Designing a minibinder for somatic embryogenesis receptor kinase 1

Target, somatic embryogenesis receptor kinase 1 from Pentapetalae: MIYCSCVFINTVCDNKERNFHTNCRELYKNNIVGKIPKELGNLGKLISMDLYGNKFQGKIPESFANLKSLRFLRLNDNKLTGSIPREFATLSDLKVFDISNNDLCGTIPVDGPFGMFPMESFANNNRLNGPELKGLVAYEFGC

Starting binder: NKEERKEVLKTMRSMFKAEVKILRKDGLSQKEVRKEMRIAAKAFAKVMGKEYKPAFLKIVEEIL

The two are predicted to dock like this:
């Protein structure tokens, strides 16, 4: 069974084998509102979570740390708040990460894949305070 | 709980609306869109909680 890489298509593929030409859809840039559902962290085979360019509010779900196969996580250009889930540092396959242009706060993980992401991935989050300074400030400082 | 359910339905309605728009833009007929969206609603109910299945199917019919 071929691994589906889109949030919407991955949900459908997990139930049945399907013709994927018309079912592989990206949800980015679609004016979607509401909070990102934490249950999307149950999509354990997901390789790509691209929800950028919407109007999502609320926190990035901590449950996304359960997506151990995740390689691409783009949540930029939304209205997301709260801190970056600290456990995202355990997503060892994560290669592309973008949370820019939100209202995130706290500090940036320094472990795991986070040493490789460009500064632009974190840009334009006015309350995000840069790399975690372990033992000096709380992880969620400025939240 | 009731507030959590309300928030899930708000988000899922928005996601389903976006998908219908995408399917129509890709040239699917009304019959094809309905078929795909009913499949999607059932699949998401399996992920979100099976008790959501009637509500998700209702949302799909309201959007179409």
């Amino acid at each position: 069974m071929i691994y589906c890489s889109c949030v919407f298509i991955n949900t459908v593929c997990d139930n049945k084998e399907r013709n994927f030409h018309t079912n592989c859809r990206e949800l980015y840039k679609n004016n979607i509102v509401g909070k990102i559902p934490k249950e999307l962290g149950n999509l354990g085979k997901l390789i790509s979570m691209d929800l950028y360019g919407n109007k999502f509010q609320g926190k990035i779900p901590e449950s996304f740390a359960n997506l151990k196969s995740l390689r691409f996580l783009r949540l930029n250009d939304n209205k997301l708040t709260g801190s970056i889930p600290r456990e995202f540092a355990t997503l060892s396959d994560l290669k592309v990460f973008d949370i820019s242009n939100n209202d995130l706060c706290g500090t940036i993980p320094v472990d795991g894949p986070f040493g490789m992401f460009p500064m632009e991935s974190f840009a334009n989050n006015n309350r995000l305070n840069g790399p975690e300074l372990k033992g000096l400030v709380a992880y969620e400082f400025g939240c | 709980n009731k507030e959590e359910r309300k928030e899930v339905l708000k988000t899922m309605r928005s996601m389903f609306k976006a998908e219908v728009k995408i399917l129509r833009k890709d040239g699917l007929s009304q019959k094809e869109v309905r078929k795909e969206m009913r499949i999607a609603a059932k699949a998401f109910a399996k992920v979100m909680g099976k008790e959501y299945k009637p509500a998700f199917l209702k949302i799909v019919e309201e959007i179409l």

All structures and effects here are computed, and none is confirmed by experiment.

Q: Binder Ala18 rests against target Asn30 and Ile32, and binder Glu19 against target Phe8 and Arg25. What does A18G/E19Q do?

A: It is predicted to destabilize the complex greatly, leaving no reliable pose. Glycine removes a methyl group and glutamine a charge, and either could be responsible. The starting binder remains the working design, which changes only when a variant improves on it.

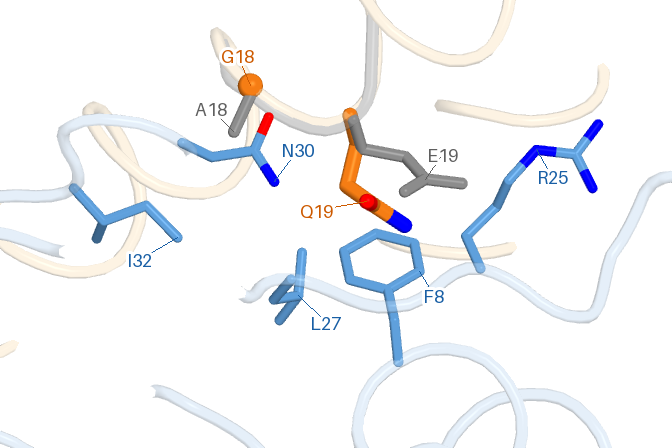
A18G/E19Q laid onto the earlier pose near Phe8, Arg25, Asn30 and Ile32, with old side chains gray, new ones orange and target residues blue. Each close-up shows one of several predicted models, with close polar atoms joined by dashes; the text goes by what most predictions agree on, which may be fewer bonds.

Q: Binder Asp26 and Glu36 form salt bridges with target Arg25 and Arg18, respectively. How does D26N/E36R fare?

A: The predicted loss is large, and the binder finds no convincing placement. Neutralizing one acid and reversing the other's charge probably suits these arginines poorly.

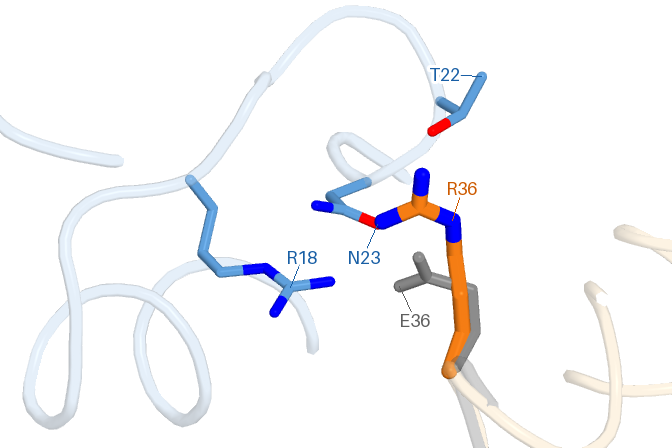
E36R overlaid on the earlier pose near target Arg18.

Q: What about E19Q alone, at the binder glutamate touching target Phe8 and Arg25?

A: This too is predicted to weaken binding greatly, with no dependable pose. A polar amide seems ill suited here, though the contacts do not show why. This edit could account for the first variant's loss, so the effect of A18G remains unknown.

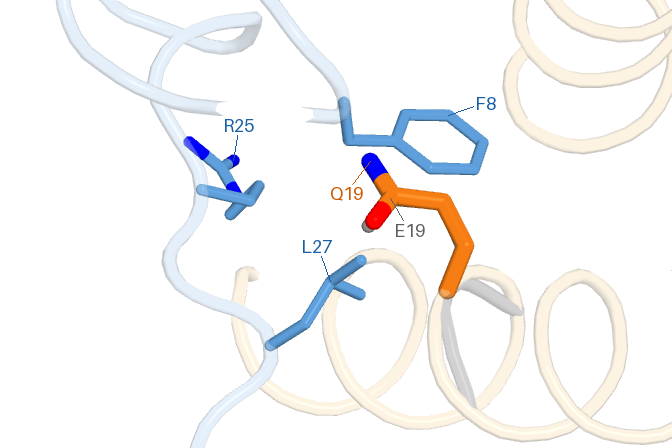
E19Q overlaid on the earlier pose near target Phe8 and Arg25.

Q: What happens with E36S, which replaces the binder acid paired with target Arg18?

A: A large predicted loss follows, and the placement becomes uncertain. Even without a charge reversal, giving up glutamate's length or charge appears costly.

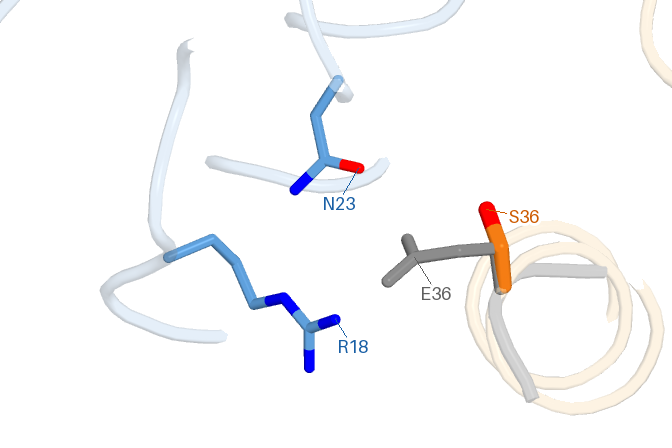
E36S overlaid on the earlier pose near target Arg18.

Q: Binder Phe16 touches target Phe8, and binder Ile39 touches target Arg18. What does F16L/I39M bring?

A: It is predicted to weaken binding. Neither new residue holds a contact. Binder Glu19 gains a salt bridge to target Arg25 but leaves target Phe8, while binder Ile22 and Asp26 lose that arginine. Both edits stay hydrophobic, so shape may be the issue.

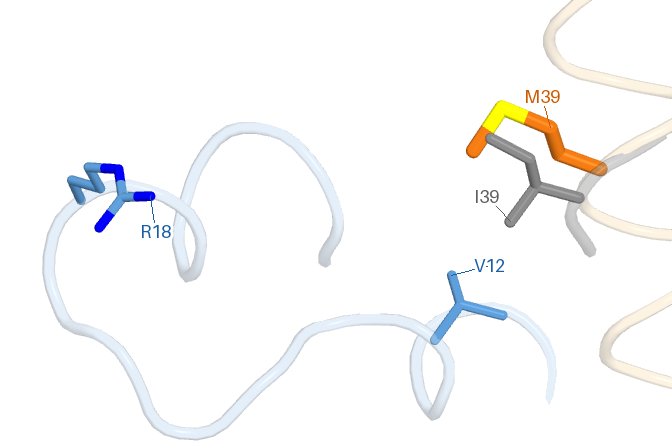
I39M near target Val12 and Arg18.

Q: Binder Ser14 lies against target Ile32 and Val33, hydrogen bonding to the latter's backbone, and binder Met48 meets target Pro37 and Glu39. What follows from S14Y/M48Q?

A: The complex is predicted to be far less stable, with no trustworthy pose. Tyrosine may be too large for serine's place, or glutamine too polar for methionine's.

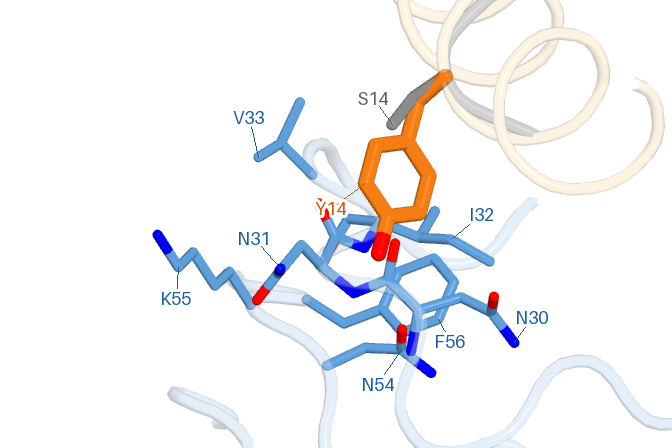
S14Y overlaid on the earlier pose near target Ile32 and Val33.

Q: How does A18Q fare, given that binder Ala18 sits against target Asn30 and Ile32?

A: It is predicted to weaken binding sharply, and no reliable pose emerges. The binder's first helix probably lies too close to this target loop for a long polar side chain.

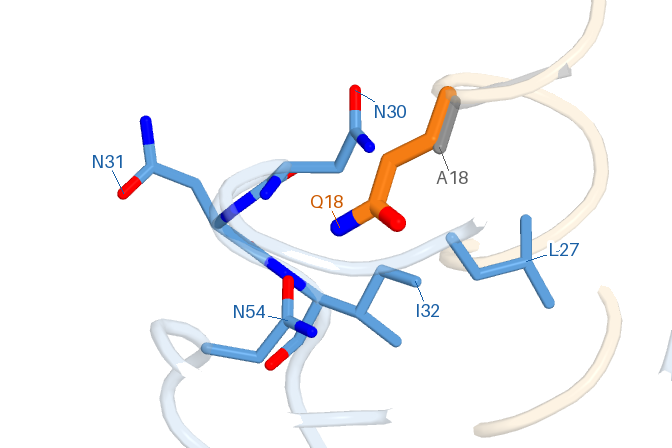
A18Q overlaid on the earlier pose near target Asn30 and Ile32.

Q: Lys53 and Pro54, in the binder's third helix, have no lasting contact with the target. What does K53L/P54E do?

A: It gives a predicted gain and becomes the working design. The new residues also stay clear of the target, but binder Glu19 gains a salt bridge with target Arg25, and binder Val47 a backbone hydrogen bond with target Asn42. The effect is presumably indirect, perhaps through a steadier helix, and cannot be assigned to either edit.

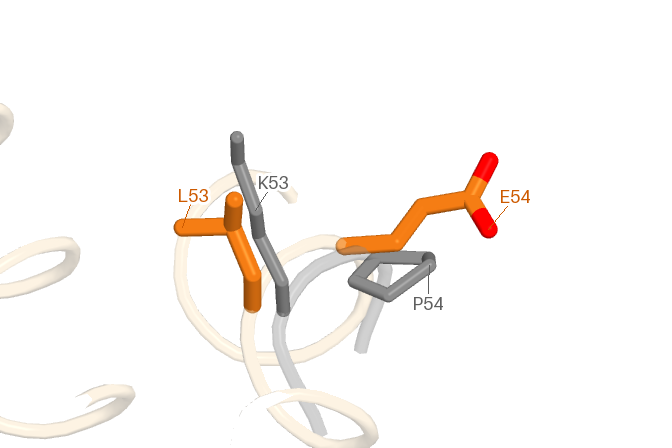
K53L/P54E, with no target residue close enough to draw.

Q: Binder Phe44 now nestles against target Val7 and Phe8. What is the effect of F44H?

A: A large predicted loss, with the pose left in doubt. Histidine keeps a ring but is smaller and more polar, which likely suits these hydrophobic neighbors poorly.

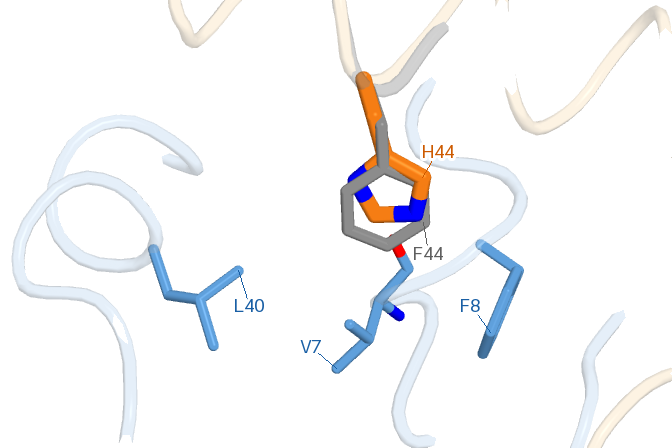
F44H overlaid on the earlier pose near target Val7 and Phe8.

Q: Binder Ala40 touches target Phe8. What comes of A40I?

A: It is predicted to destabilize the complex severely, and the binder has no clear placement. Isoleucine branches next to the backbone and may crowd this spot, despite being hydrophobic.

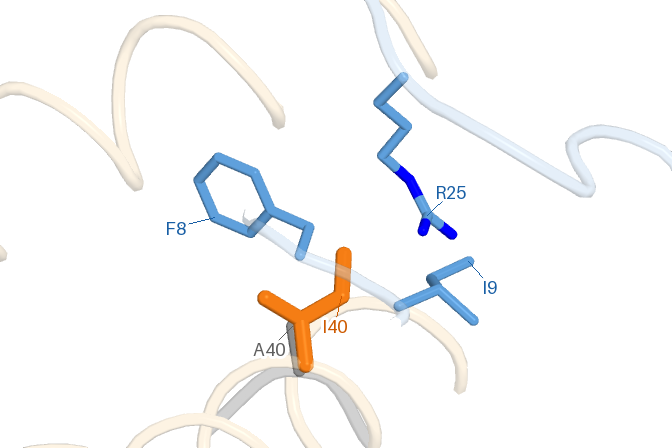
A40I overlaid on the earlier pose near target Phe8.

Q: In the current working design, binder Glu36 has no steady partner on the target. What does E36T do?

A: The predicted loss is large, again without a credible pose. Direct contacts do not explain it. Since every replacement of Glu36 fares badly, its charge near the target's arginines or its support of the binder's helix may matter beyond any single salt bridge.

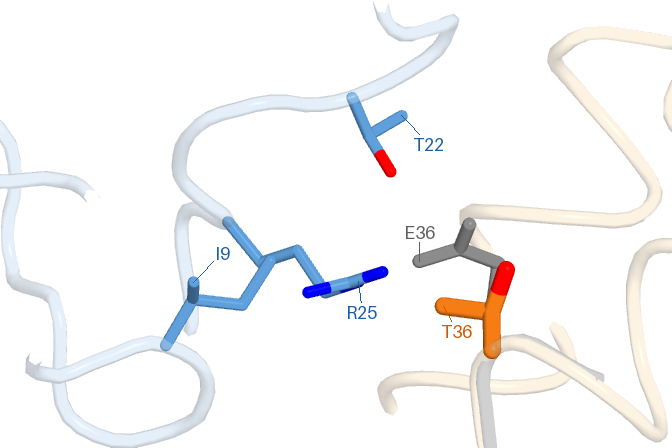
E36T overlaid on the earlier pose near target Ile9, Thr22 and Arg25.

Q: Binder Glu19 touches target Phe8 and now forms a salt bridge with target Arg25. How does E19M fare?

A: It is predicted to strengthen binding and is carried forward. Met19 gives up the salt bridge and lies against target Phe8 and Leu27, while binder Leu23 also reaches Phe8. Hydrophobic packing apparently more than repays the lost charge, whereas glutamine removed the charge without offering a nonpolar tip.

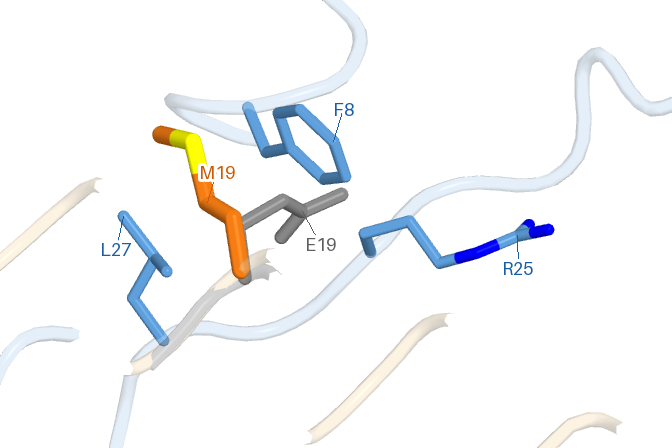
E19M near target Phe8, Arg25 and Leu27.

Q: Binder Glu7 touches target Lys35 and hydrogen bonds to its backbone, while binder Ala40 now only grazes target Phe8 and Val12. What does E7T/A40H yield?

A: A predicted loss. Thr7 still touches the lysine but lacks the hydrogen bond, and His40 presses against both Phe8 and Val12. Added bulk at binder position 40 may again be unwelcome, though the two edits are not separated.

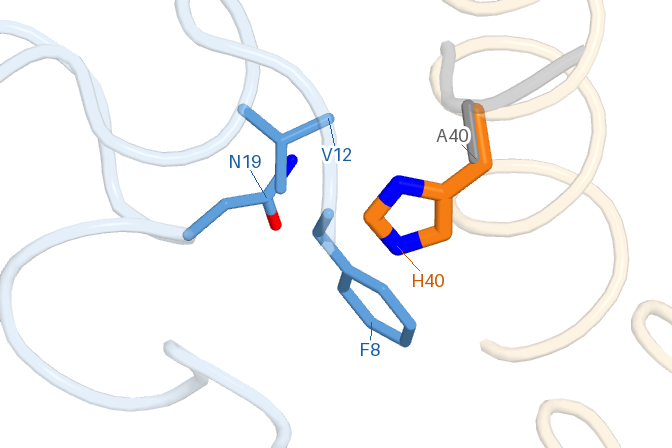
A40H near target Phe8 and Val12.

Q: Binder Lys10 just brushes target Val33, Gly34 and Gln57. What does K10Y do?

A: It is predicted to stabilize the complex and joins the working design. Tyr10 settles onto Val33 and Gly34, its flat ring probably covering this loop better than a flexible lysine. Binder Glu7 trades its backbone hydrogen bond for a salt bridge with target Lys35, and binder Ile22 and Met48 reach target Asn30 and Leu40, respectively.

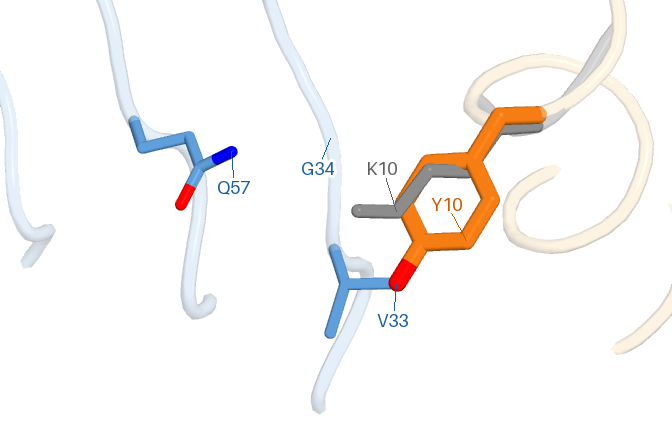
K10Y near target Val33, Gly34 and Gln57.

Q: Binder Ile39 leans on target Arg18. What about I39L?

A: Predicted binding is about the same, so Ile39 stays. Leucine loses the arginine contact, and binder Met48 loses target Leu40. Neither contact seems essential, which hints that F16L contributed to the earlier F16L/I39M loss.

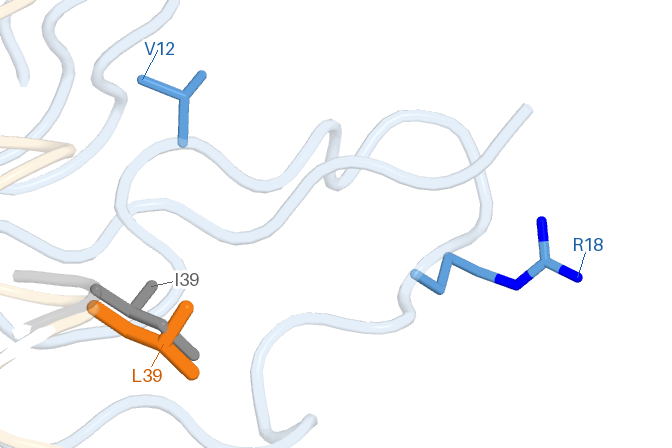
I39L near target Val12 and Arg18.

Q: Binder Ala43 sits against target Thr11. What is the result of A43L?

A: The predicted stability hardly moves, and alanine is kept. Leu43 finds no steady partner, and binder Ser14, Ile22 and Leu23 lose packing against target Val33, Asn30 and Arg25, respectively. The contacts do not explain why this costs so little.

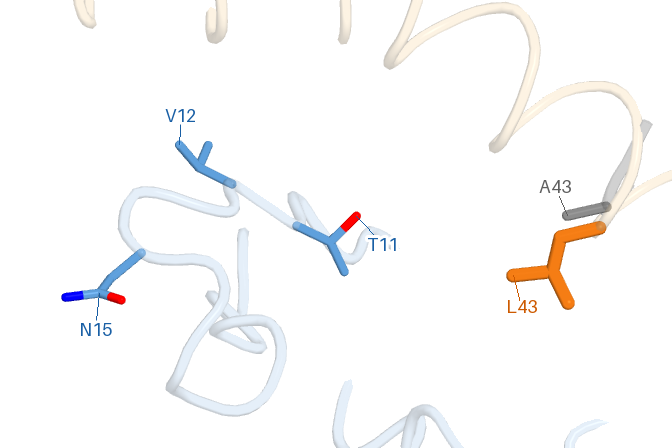
A43L near target Thr11, Val12 and Asn15.

Q: Binder Glu7 lies along target Lys35 and forms a salt bridge with it. How does E7S fare?

A: Little changes in predicted binding, and Glu7 remains. Serine scarcely reaches the lysine, so the bridge seems dispensable. This casts suspicion on A40H in the E7T/A40H loss, without proving it.

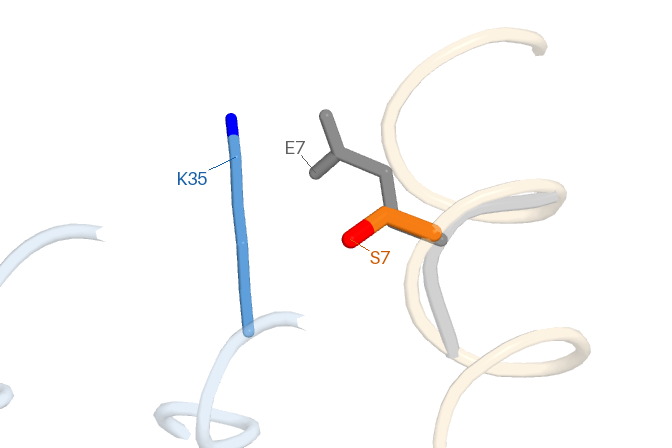
E7S near target Lys35.

Q: Binder Glu4 forms a salt bridge with target Lys38. What does E4D do?

A: It is predicted to be roughly neutral and is not adopted. The shorter aspartate holds no contact, and binder Met48 slips off target Leu40. This bridge near the binder's end may be too exposed to water to contribute much.

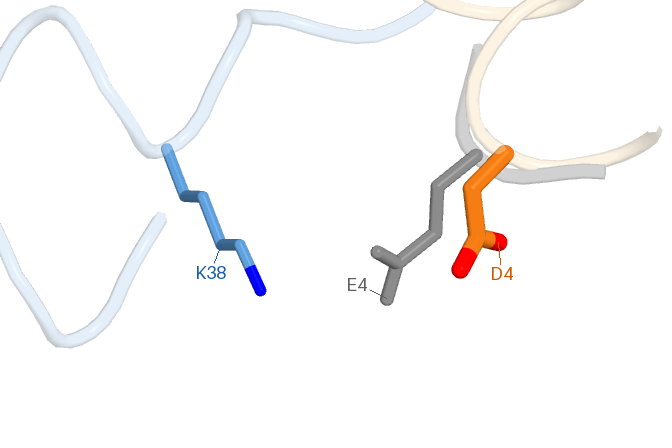
E4D near target Lys38.

Q: What about A43M, at the binder alanine that meets target Thr11?

A: There is no clear predicted gain or loss, so Ala43 stays. The pose shifts, and methionine only skims target Val7 and Leu43. Like leucine, it seems to be accommodated without finding useful packing.

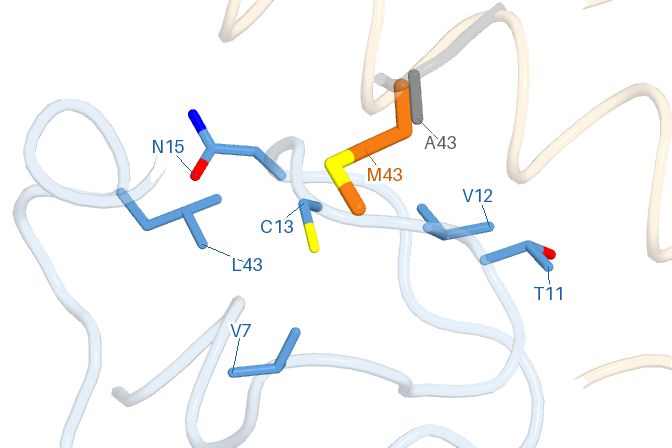
A43M near target Val7, Thr11 and Leu43.

The best design overall carries K10Y/E19M/K53L/P54E and is predicted to bind far more strongly than the start, with a confidently modelled interface.

Final binder: NKEERKEVLYTMRSMFKAMVKILRKDGLSQKEVRKEMRIAAKAFAKVMGKEYLEAFLKIVEEIL

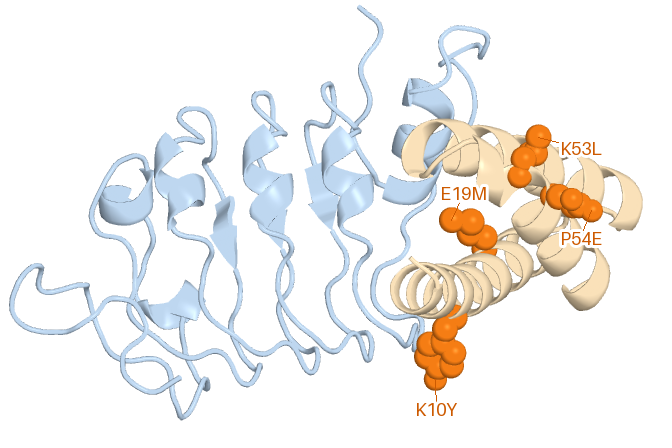
The final complex, with the target pale blue, the binder pale orange and the changed side chains as orange spheres.

The predictions favor hydrophobic cover around target Phe8 and Leu27, supplied by binder Met19 with Leu23 beside it, and an aromatic ring at binder position 10 over target Val33 and Gly34. They also favor keeping Phe44 and Glu36 in the binder, with small residues at 18 and probably 40. Binder Ser14, Phe16, Asp26 and Met48 are prudent to retain, although each changed only within a pair. Away from the interface, the binder benefits from Leu53 and Glu54 together.

The binder edits to avoid, by these predictions, are glutamine at 18 or 19, histidine at 44, isoleucine at 40 and loss of the acid at 36. The salt bridges to target Lys35 and Lys38 appear optional, and binder positions 39 and 43 tolerate some other hydrophobic side chains without a predicted gain.